Mutations in a minibinder against the AP-2 mu 1 subunit

The target was adaptor related protein complex 2 subunit mu 1, part of the clathrin adaptor used in endocytosis.

Target sequence: MIGGLFIYNHKGEVLISRVYRDDIGRNAVDAFRVNVIHARQQVRSPVTNIARTSFFHVKRSNIWLAAVTKQNVNAAMVFEFLYKMCDVMAAYFGKISEENIKNNFVLIYELLDGEAGGLARQRA

Starting binder, 67 residues: SEEEARRRLRRSARRLLARARRTGQPRYARRARYILEEIDSDYFDAEIARRAIRKVAGQLRAELRRQ

Modelled complex:
Amino acid sequence: MIGGLFIYNHKGEVLISRVYRDDIGRNAVDAFRVNVIHARQQVRSPVTNIARTSFFHVKRSNIWLAAVTKQNVNAAMVFEFLYKMCDVMAAYFGKISEENIKNNFVLIYELLDGEAGGLARQRA
Amino acid sequence: SEEEARRRLRRSARRLLARARRTGQPRYARRARYILEEIDSDYFDAEIARRAIRKVAGQLRAELRRQ
Repeated sequence: MIGGLFIYNHKGEVLISRVYRDDIGRNAVDAFRVNVIHARQQVRSPVTNIARTSFFHVKRSNIWLAAVTKQNVNAAMVFEFLYKMCDVMAAYFGKISEENIKNNFVLIYELLDGEAGGLARQRA
Repeated sequence: SEEEARRRLRRSARRLLARARRTGQPRYARRARYILEEIDSDYFDAEIARRAIRKVAGQLRAELRRQ
């Protein structure tokens, strides 16, 4: 089960934050920013483990999507969820960008919290 | 100030939520709740929130006219 989902801009600022479990806090948000977005060397793996927390990420243009969990999950299903989110966002507003994410945050929350999105997060 | 804008926009989003509930429109009530969550977040942006309120209010009005 995915514990949270965060979308960041190129500076590591949060654009979207959805937390589903109370074991995911602000330190997870900060850890991804420091260790992945601002890493001294480019992180090549889409999976990062920090302090018993797993981060699954995709990058599109200069936007980062990170699914975060402290539980065992099926990684393939997590990436399927992230890829689906990216595809739907791009189809809706053509380009994944900071401006488009900010201007469409209601749609993004609906995609994350809708029945299809909820089932995908649970099955991961 | 930013805090004054946040308070004004929260009131506006709450009115939108109440209207959606009164008119039996759970979809638009849910959208209003998402706007309230963004208003109370660390990444609040007054212009983004204002635009979102206007858009959802317009969608609600259009839906009510179709009924």

The site joined a helical face of the target (K102, N103, F105, V106, Y109, E110, D113) to V14 and the strand from L15 to R18. The binder met it with its second and third helices and the loop between them. No binder was made or assayed, so all structures and outcomes here are computed.

Variant 1. With Y34Q/E37Y/I48A applied, predicted binding was greatly reduced. Binder Y34 had lain against target Y109, E110 and D113, E37 had paired with target R18, and I48 had rested on target K102 and F105. No reliable pose emerged. Losing a ring, a charge and hydrophobic bulk together may have been too much, and the starting binder remained the working design.

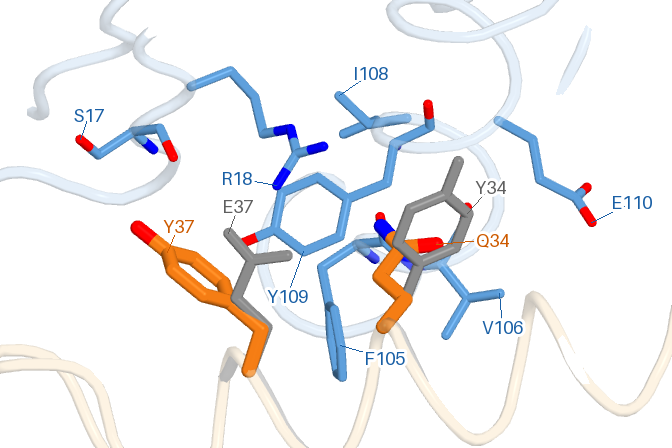
Y34Q and E37Y laid onto the earlier pose near target R18, Y109 and E110, with old side chains gray, new ones orange and target residues blue. Each close-up shows one of several predicted models, with close polar atoms joined by dashes; only those that persist from model to model count as bonds in the text.

Variant 2. For Y34D/E37P/E38A, we'd expect far weaker binding than the working design's. The model could not place this variant with confidence. Aspartate at 34 would bring negative charge toward target E110 and D113, proline could distort the second helix, and alanine would shorten the side chain that had met target F105. Any of these might have contributed.

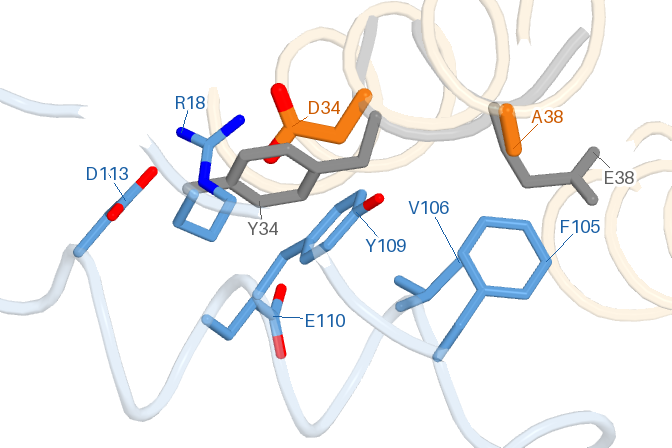
Y34D and E38A laid onto the earlier pose near target F105, Y109, E110 and D113.

Variant 3. Carrying R31Y/E37W/E38K, the binder was predicted to bind worse. Y31 kept arginine's packing on target V106 and E110 but hydrogen-bonded to E110, whose salt bridge passed to binder R30. W37 traded its salt bridge with target R18 for packing on R18 and Y109. K38 gained a hydrogen bond to the target's L15 backbone. This variant alone could not show which exchange was costly, and it was dropped.

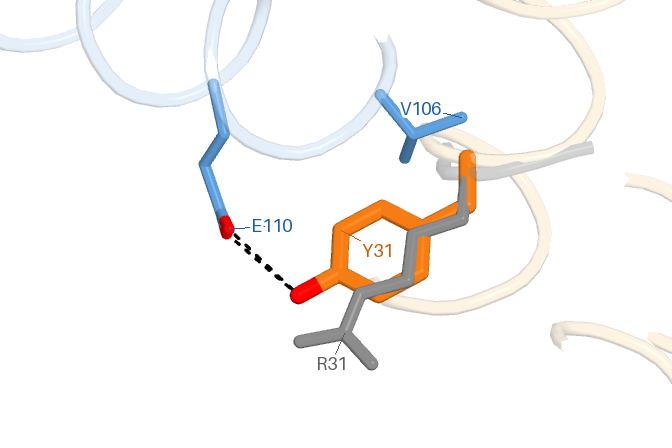
R31Y beside target V106 and E110.

Variant 4. The F44V variant would probably bind far less strongly. Loop residue F44 had made no steady target contact, and valine only grazed target V14, L15 and S17. Binder E38 newly reached target Y109, and binder Y43 reached target R26 and V29. These gains did not explain the loss; perhaps the phenylalanine had supported the shape of the loop. F44 was retained.

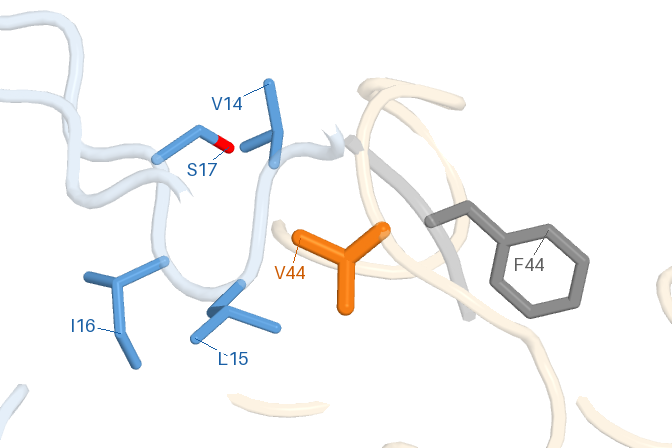
F44V near target V14, L15 and S17, with the old binder laid onto the new pose.

Variant 5. R31K/I35V/R51L was expected to weaken binding. K31 preserved arginine's packing and its salt bridge to target E110. The shorter V35, however, only brushed target F105 and V106, where isoleucine had packed, and L51 could not make arginine's hydrogen bond to target N103. Those losses seemed the likelier causes, and the working design stood.

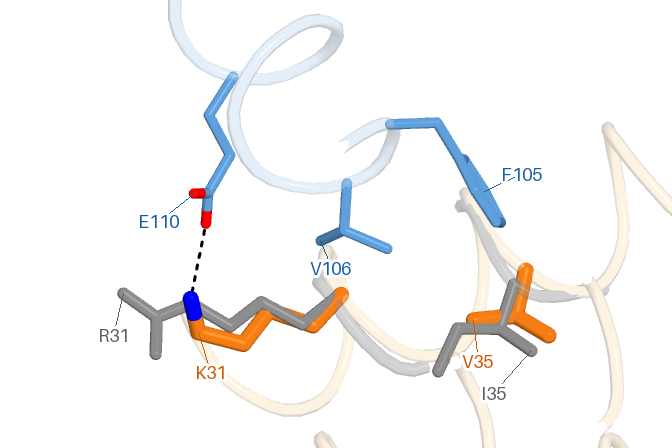
R31K and I35V beside target F105, V106 and E110.

Variant 6. The model suggested that E38K left affinity higher than before. Like glutamate, lysine packed on target F105, but it also hydrogen-bonded to the backbone of target L15. Its amine can donate to a backbone carbonyl, which a carboxylate cannot, and this plausibly accounted for the gain. E38K entered the working design.

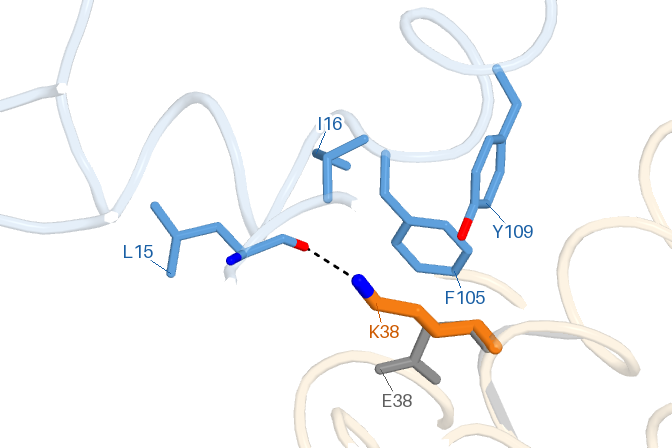
E38K beside target L15 and F105.

Variant 7. With P26A/D42G/Y43R applied, binding was presumably much reduced. Binder P26 had no steady target contact, but in the loop D42 had formed a salt bridge with target R26, and Y43 had lain on target V14 and S17. Glycine removed that charge and may have loosened the loop. With no dependable pose, the causes could not be separated, and the variant was set aside.

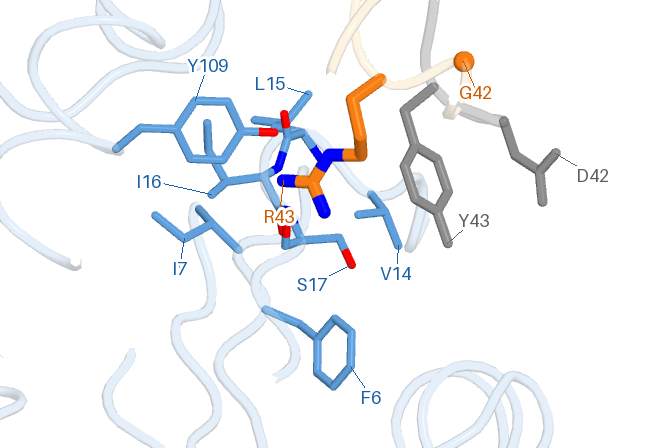
Y43R and D42G laid onto the earlier pose near target V14, L15 and S17.

Variant 8. For R31Y, we'd expect binding on par with the working design's. Tyrosine again packed on target V106 and E110 and hydrogen-bonded to E110, while binder R30 took up the salt bridge, perhaps compensating. R31 was kept. This sequence differed from variant 3 only in lacking E37W, which implicated the tryptophan in that earlier loss.

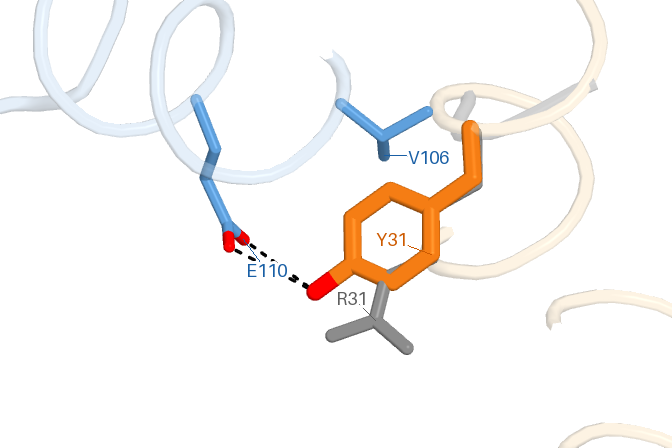
R31Y next to target V106 and E110.

Variant 9. Carrying K38E/Y43R/A46P, the binder was predicted to bind better. Restoring E38 gave up the hydrogen bond to target L15 but kept the packing on F105. Where Y43 had touched target V14 and S17, R43 lay along V14 and L15 and hydrogen-bonded to target Y109, linking both parts of the site. P46 made no steady contact, though proline can stabilize the start of a helix. No single mutation could be credited, and all three entered the working design.

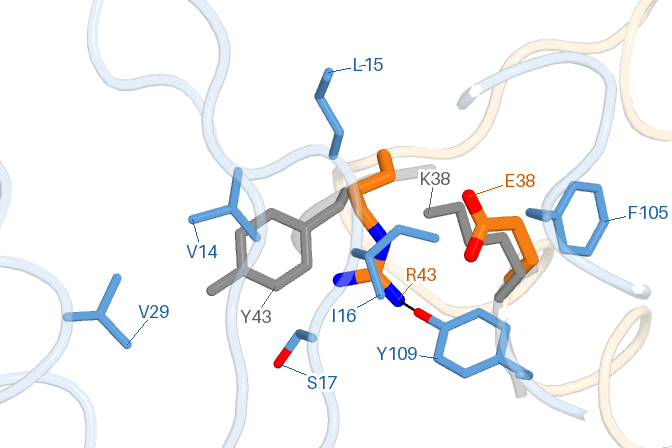
Y43R and K38E among target V14, L15, S17, F105 and Y109.

Variant 10. The E37W/R43Y/A52F variant would probably bind far less strongly. W37 again replaced the salt bridge to target R18 with packing, and Y43 touched only target L15, losing the bond to Y109. F52 spread beyond alanine's contact with target F105 onto N103 and V106, while binder I35 lost V106, possibly through crowding. The variant was discarded.

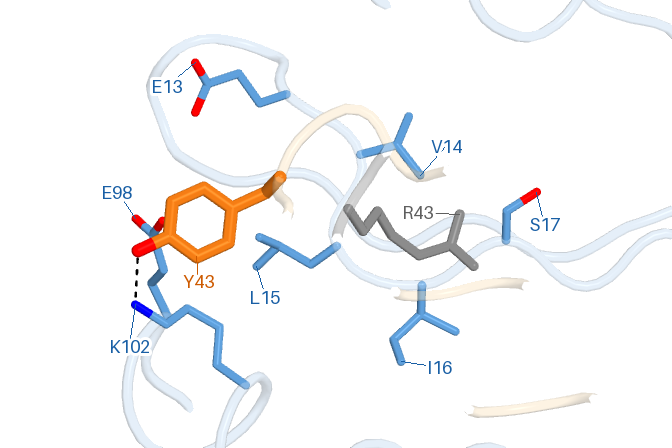
R43Y near target V14, L15 and S17.

Variant 11. R27N was expected to leave binding about as it was. Binder R27, in the second helix, had only skimmed target E110, and the shorter asparagine made no steady contact. The position appeared to lie at the margin of the interface, and R27 stayed.

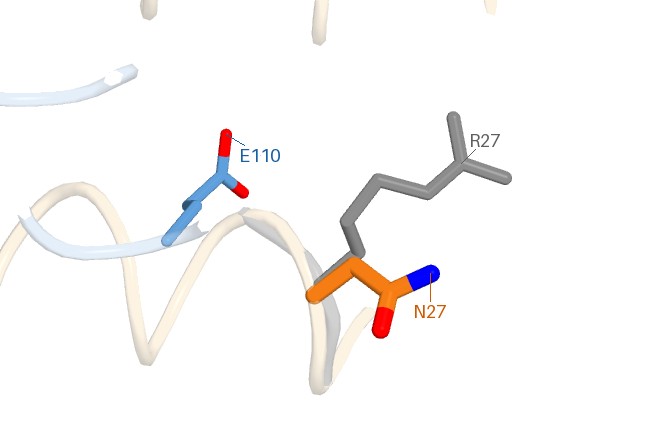
R27N near target E110.

Variant 12. The model suggested that Y34K left affinity far lower than before. In the working design, Y34 packed on target Y109 and E110 and hydrogen-bonded to D113 and the Y109 backbone. Lysine might seem suited to these acidic neighbors, yet it yielded no credible pose. This single mutation implied that positive charge could not replace the rigid ring and its hydroxyl, and Y34 was retained.

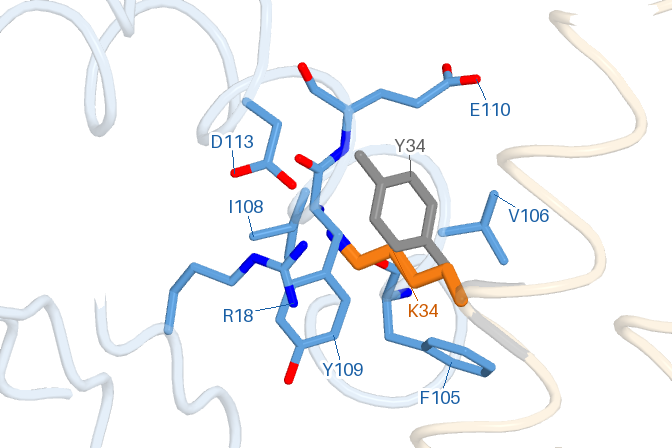
Y34K laid onto the earlier pose near target Y109, E110 and D113.

Variant 13. With R27L/E37R/E38V applied, predicted binding fell sharply, and the pose became uncertain. Binder R27 had contributed little contact. Arginine at 37, however, would face target R18 with like charge where there had been a salt bridge, and valine at 38, against target F105, is short and poorly suited to helices. Either could have hurt, and nothing was carried forward.

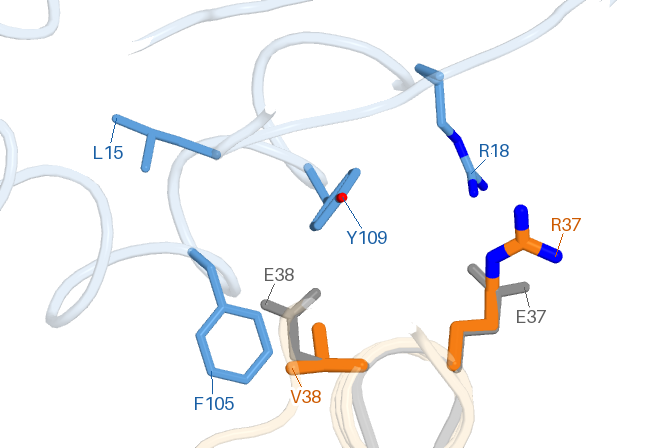
E38V and E37R laid onto the earlier pose near target R18 and F105.

Variant 14. For R31N/Y34D/E38V, we'd expect much weaker binding than the working design's. No trustworthy complex was obtained. The mutations removed the positive charge paired with target E110, put an acid in place of the ring near target D113, and shortened the side chain on target F105. Repulsion and lost packing were plausible causes, and the variant was dropped.

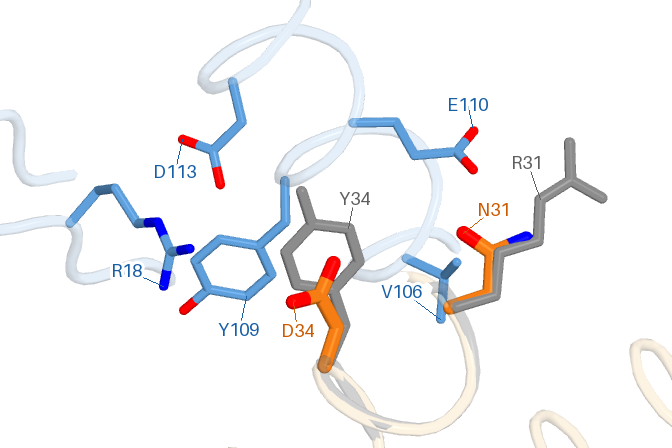
Y34D and R31N laid onto the earlier pose near target V106, Y109, E110 and D113.

Variant 15. Carrying R31Q/R43E/I48G, the binder was predicted to bind far worse, and its placement was unresolved. Glutamine could not keep the salt bridge to target E110, glutamate reversed the charge of the residue bonded to target Y109, and glycine left no side chain against target K102 and F105. The damage may have been spread across the interface. None was adopted.

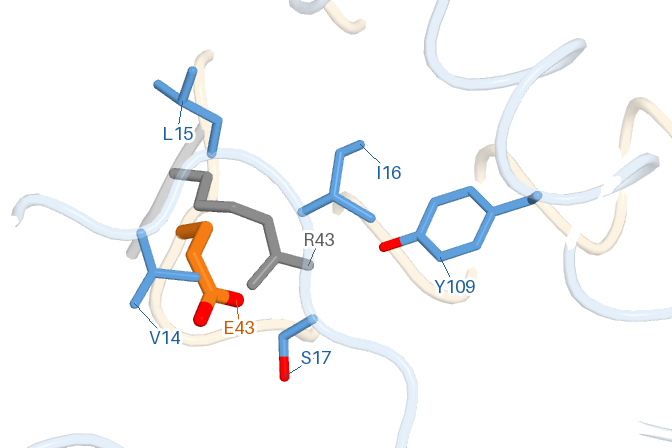
R43E near target V14, L15 and Y109.

Variant 16. The Y34W/R43F/R51Y variant would probably bind much less strongly. The original residues had hydrogen-bonded to target D113, Y109 and N103. The new rings offered hydrophobic surface but altered or removed those bonding groups, which may be why no convincing pose was found. The working design was unchanged.

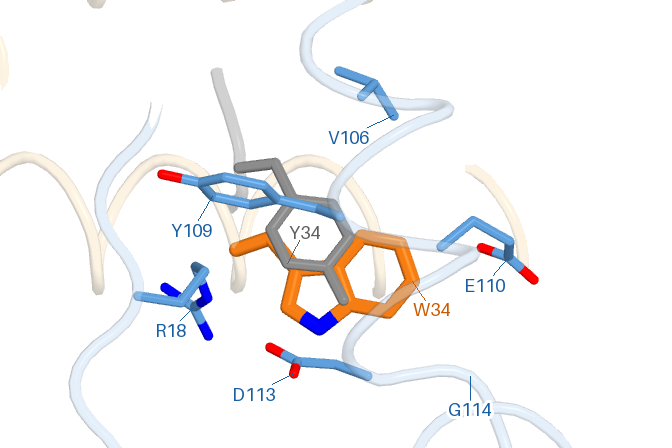
Y34W near target Y109, E110 and D113.

Variant 17. R27N/E37Y/E38W was expected to weaken binding greatly. N27 again made no steady contact. Y37 packed on target Y109 but lost the salt bridge to R18, W38 met target F105 as glutamate had, and binder R43 lost its hydrogen bond to Y109. Since R27N alone had been neutral, one or both aromatic residues were likely responsible, and the variant was set aside.

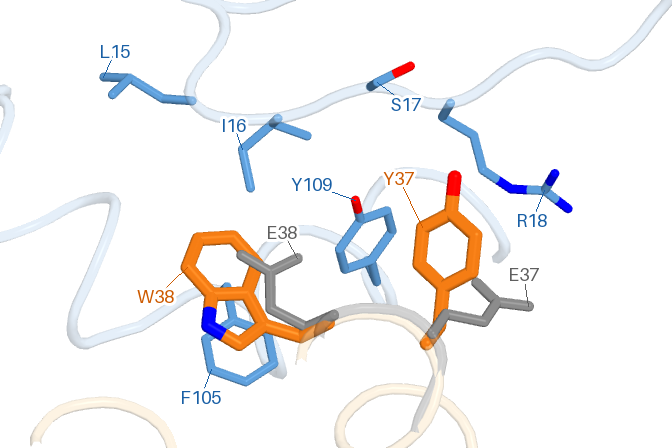
E38W and E37Y near target R18, F105 and Y109.

Variant 18. The model suggested that R31K left affinity about where it was. Lysine, also long and positive, reproduced the packing on target V106 and E110 and the salt bridge to E110. This supported the reading that I35V, R51L or both had weakened variant 5. R31 stayed.

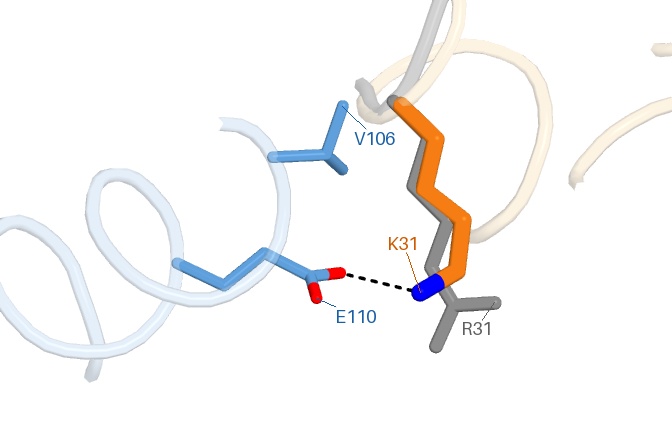
R31K beside target V106 and E110.

Variant 19. With Y34W/I48L/R51L applied, binding was presumably reduced. W34 packed on target Y109, E110 and D113 without tyrosine's hydrogen bonds. L48 kept target K102 but shifted from F105 to N103, and L51 lost its hold on N103. Binder R30 gained a salt bridge to target E110 and binder E38 a hydrogen bond to target Y109, apparently too little to compensate.

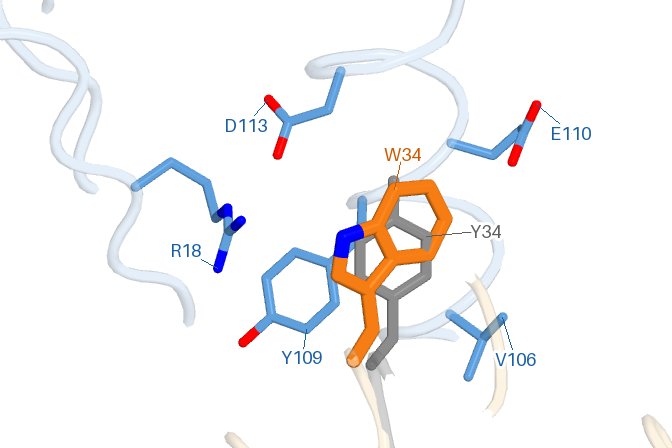
Y34W beside target Y109, E110 and D113.

The best design overall was variant 9, which differed from the start by Y43R/A46P. It had a confidently modelled interface and was predicted to bind far better than the starting binder.

Final binder: SEEEARRRLRRSARRLLARARRTGQPRYARRARYILEEIDSDRFDPEIARRAIRKVAGQLRAELRRQ

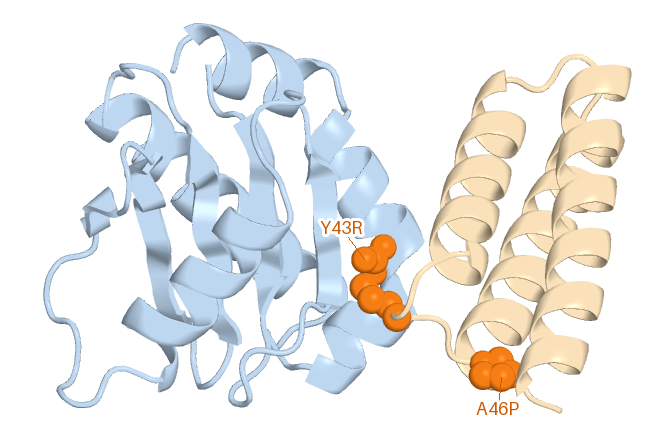
The final complex, with the target pale blue, the binder pale orange and the side chains that differ from the start as orange spheres.

The predictions favored hydrophobic packing around target F105 and V106, bordered by well-matched polar groups. Binder I35, I48 and the small A52 supplied that packing, although their replacements were only tried alongside other mutations. Position 34 favored tyrosine, for its packing and its hydrogen bonds to target D113 and the Y109 backbone. Position 37 favored glutamate opposite target R18. Position 31 accepted arginine, lysine or tyrosine, each long enough to pack on target V106 and bond to E110, and R51 offered a hydrogen bond to target N103.

At binder position 38, against target F105, lysine was favored in the starting loop context, while the best design paired glutamate with R43 and P46. There R43 reached from target V14 and L15 to Y109. F44 was worth keeping despite its lack of steady target contact, whereas position 27 tolerated asparagine. The predictions argued against replacing Y34, shrinking F44 or the hydrophobic contacts, putting like charges opposite target R18 or D113, and trading the polar contacts at binder 37, 43 and 51 for hydrophobic bulk.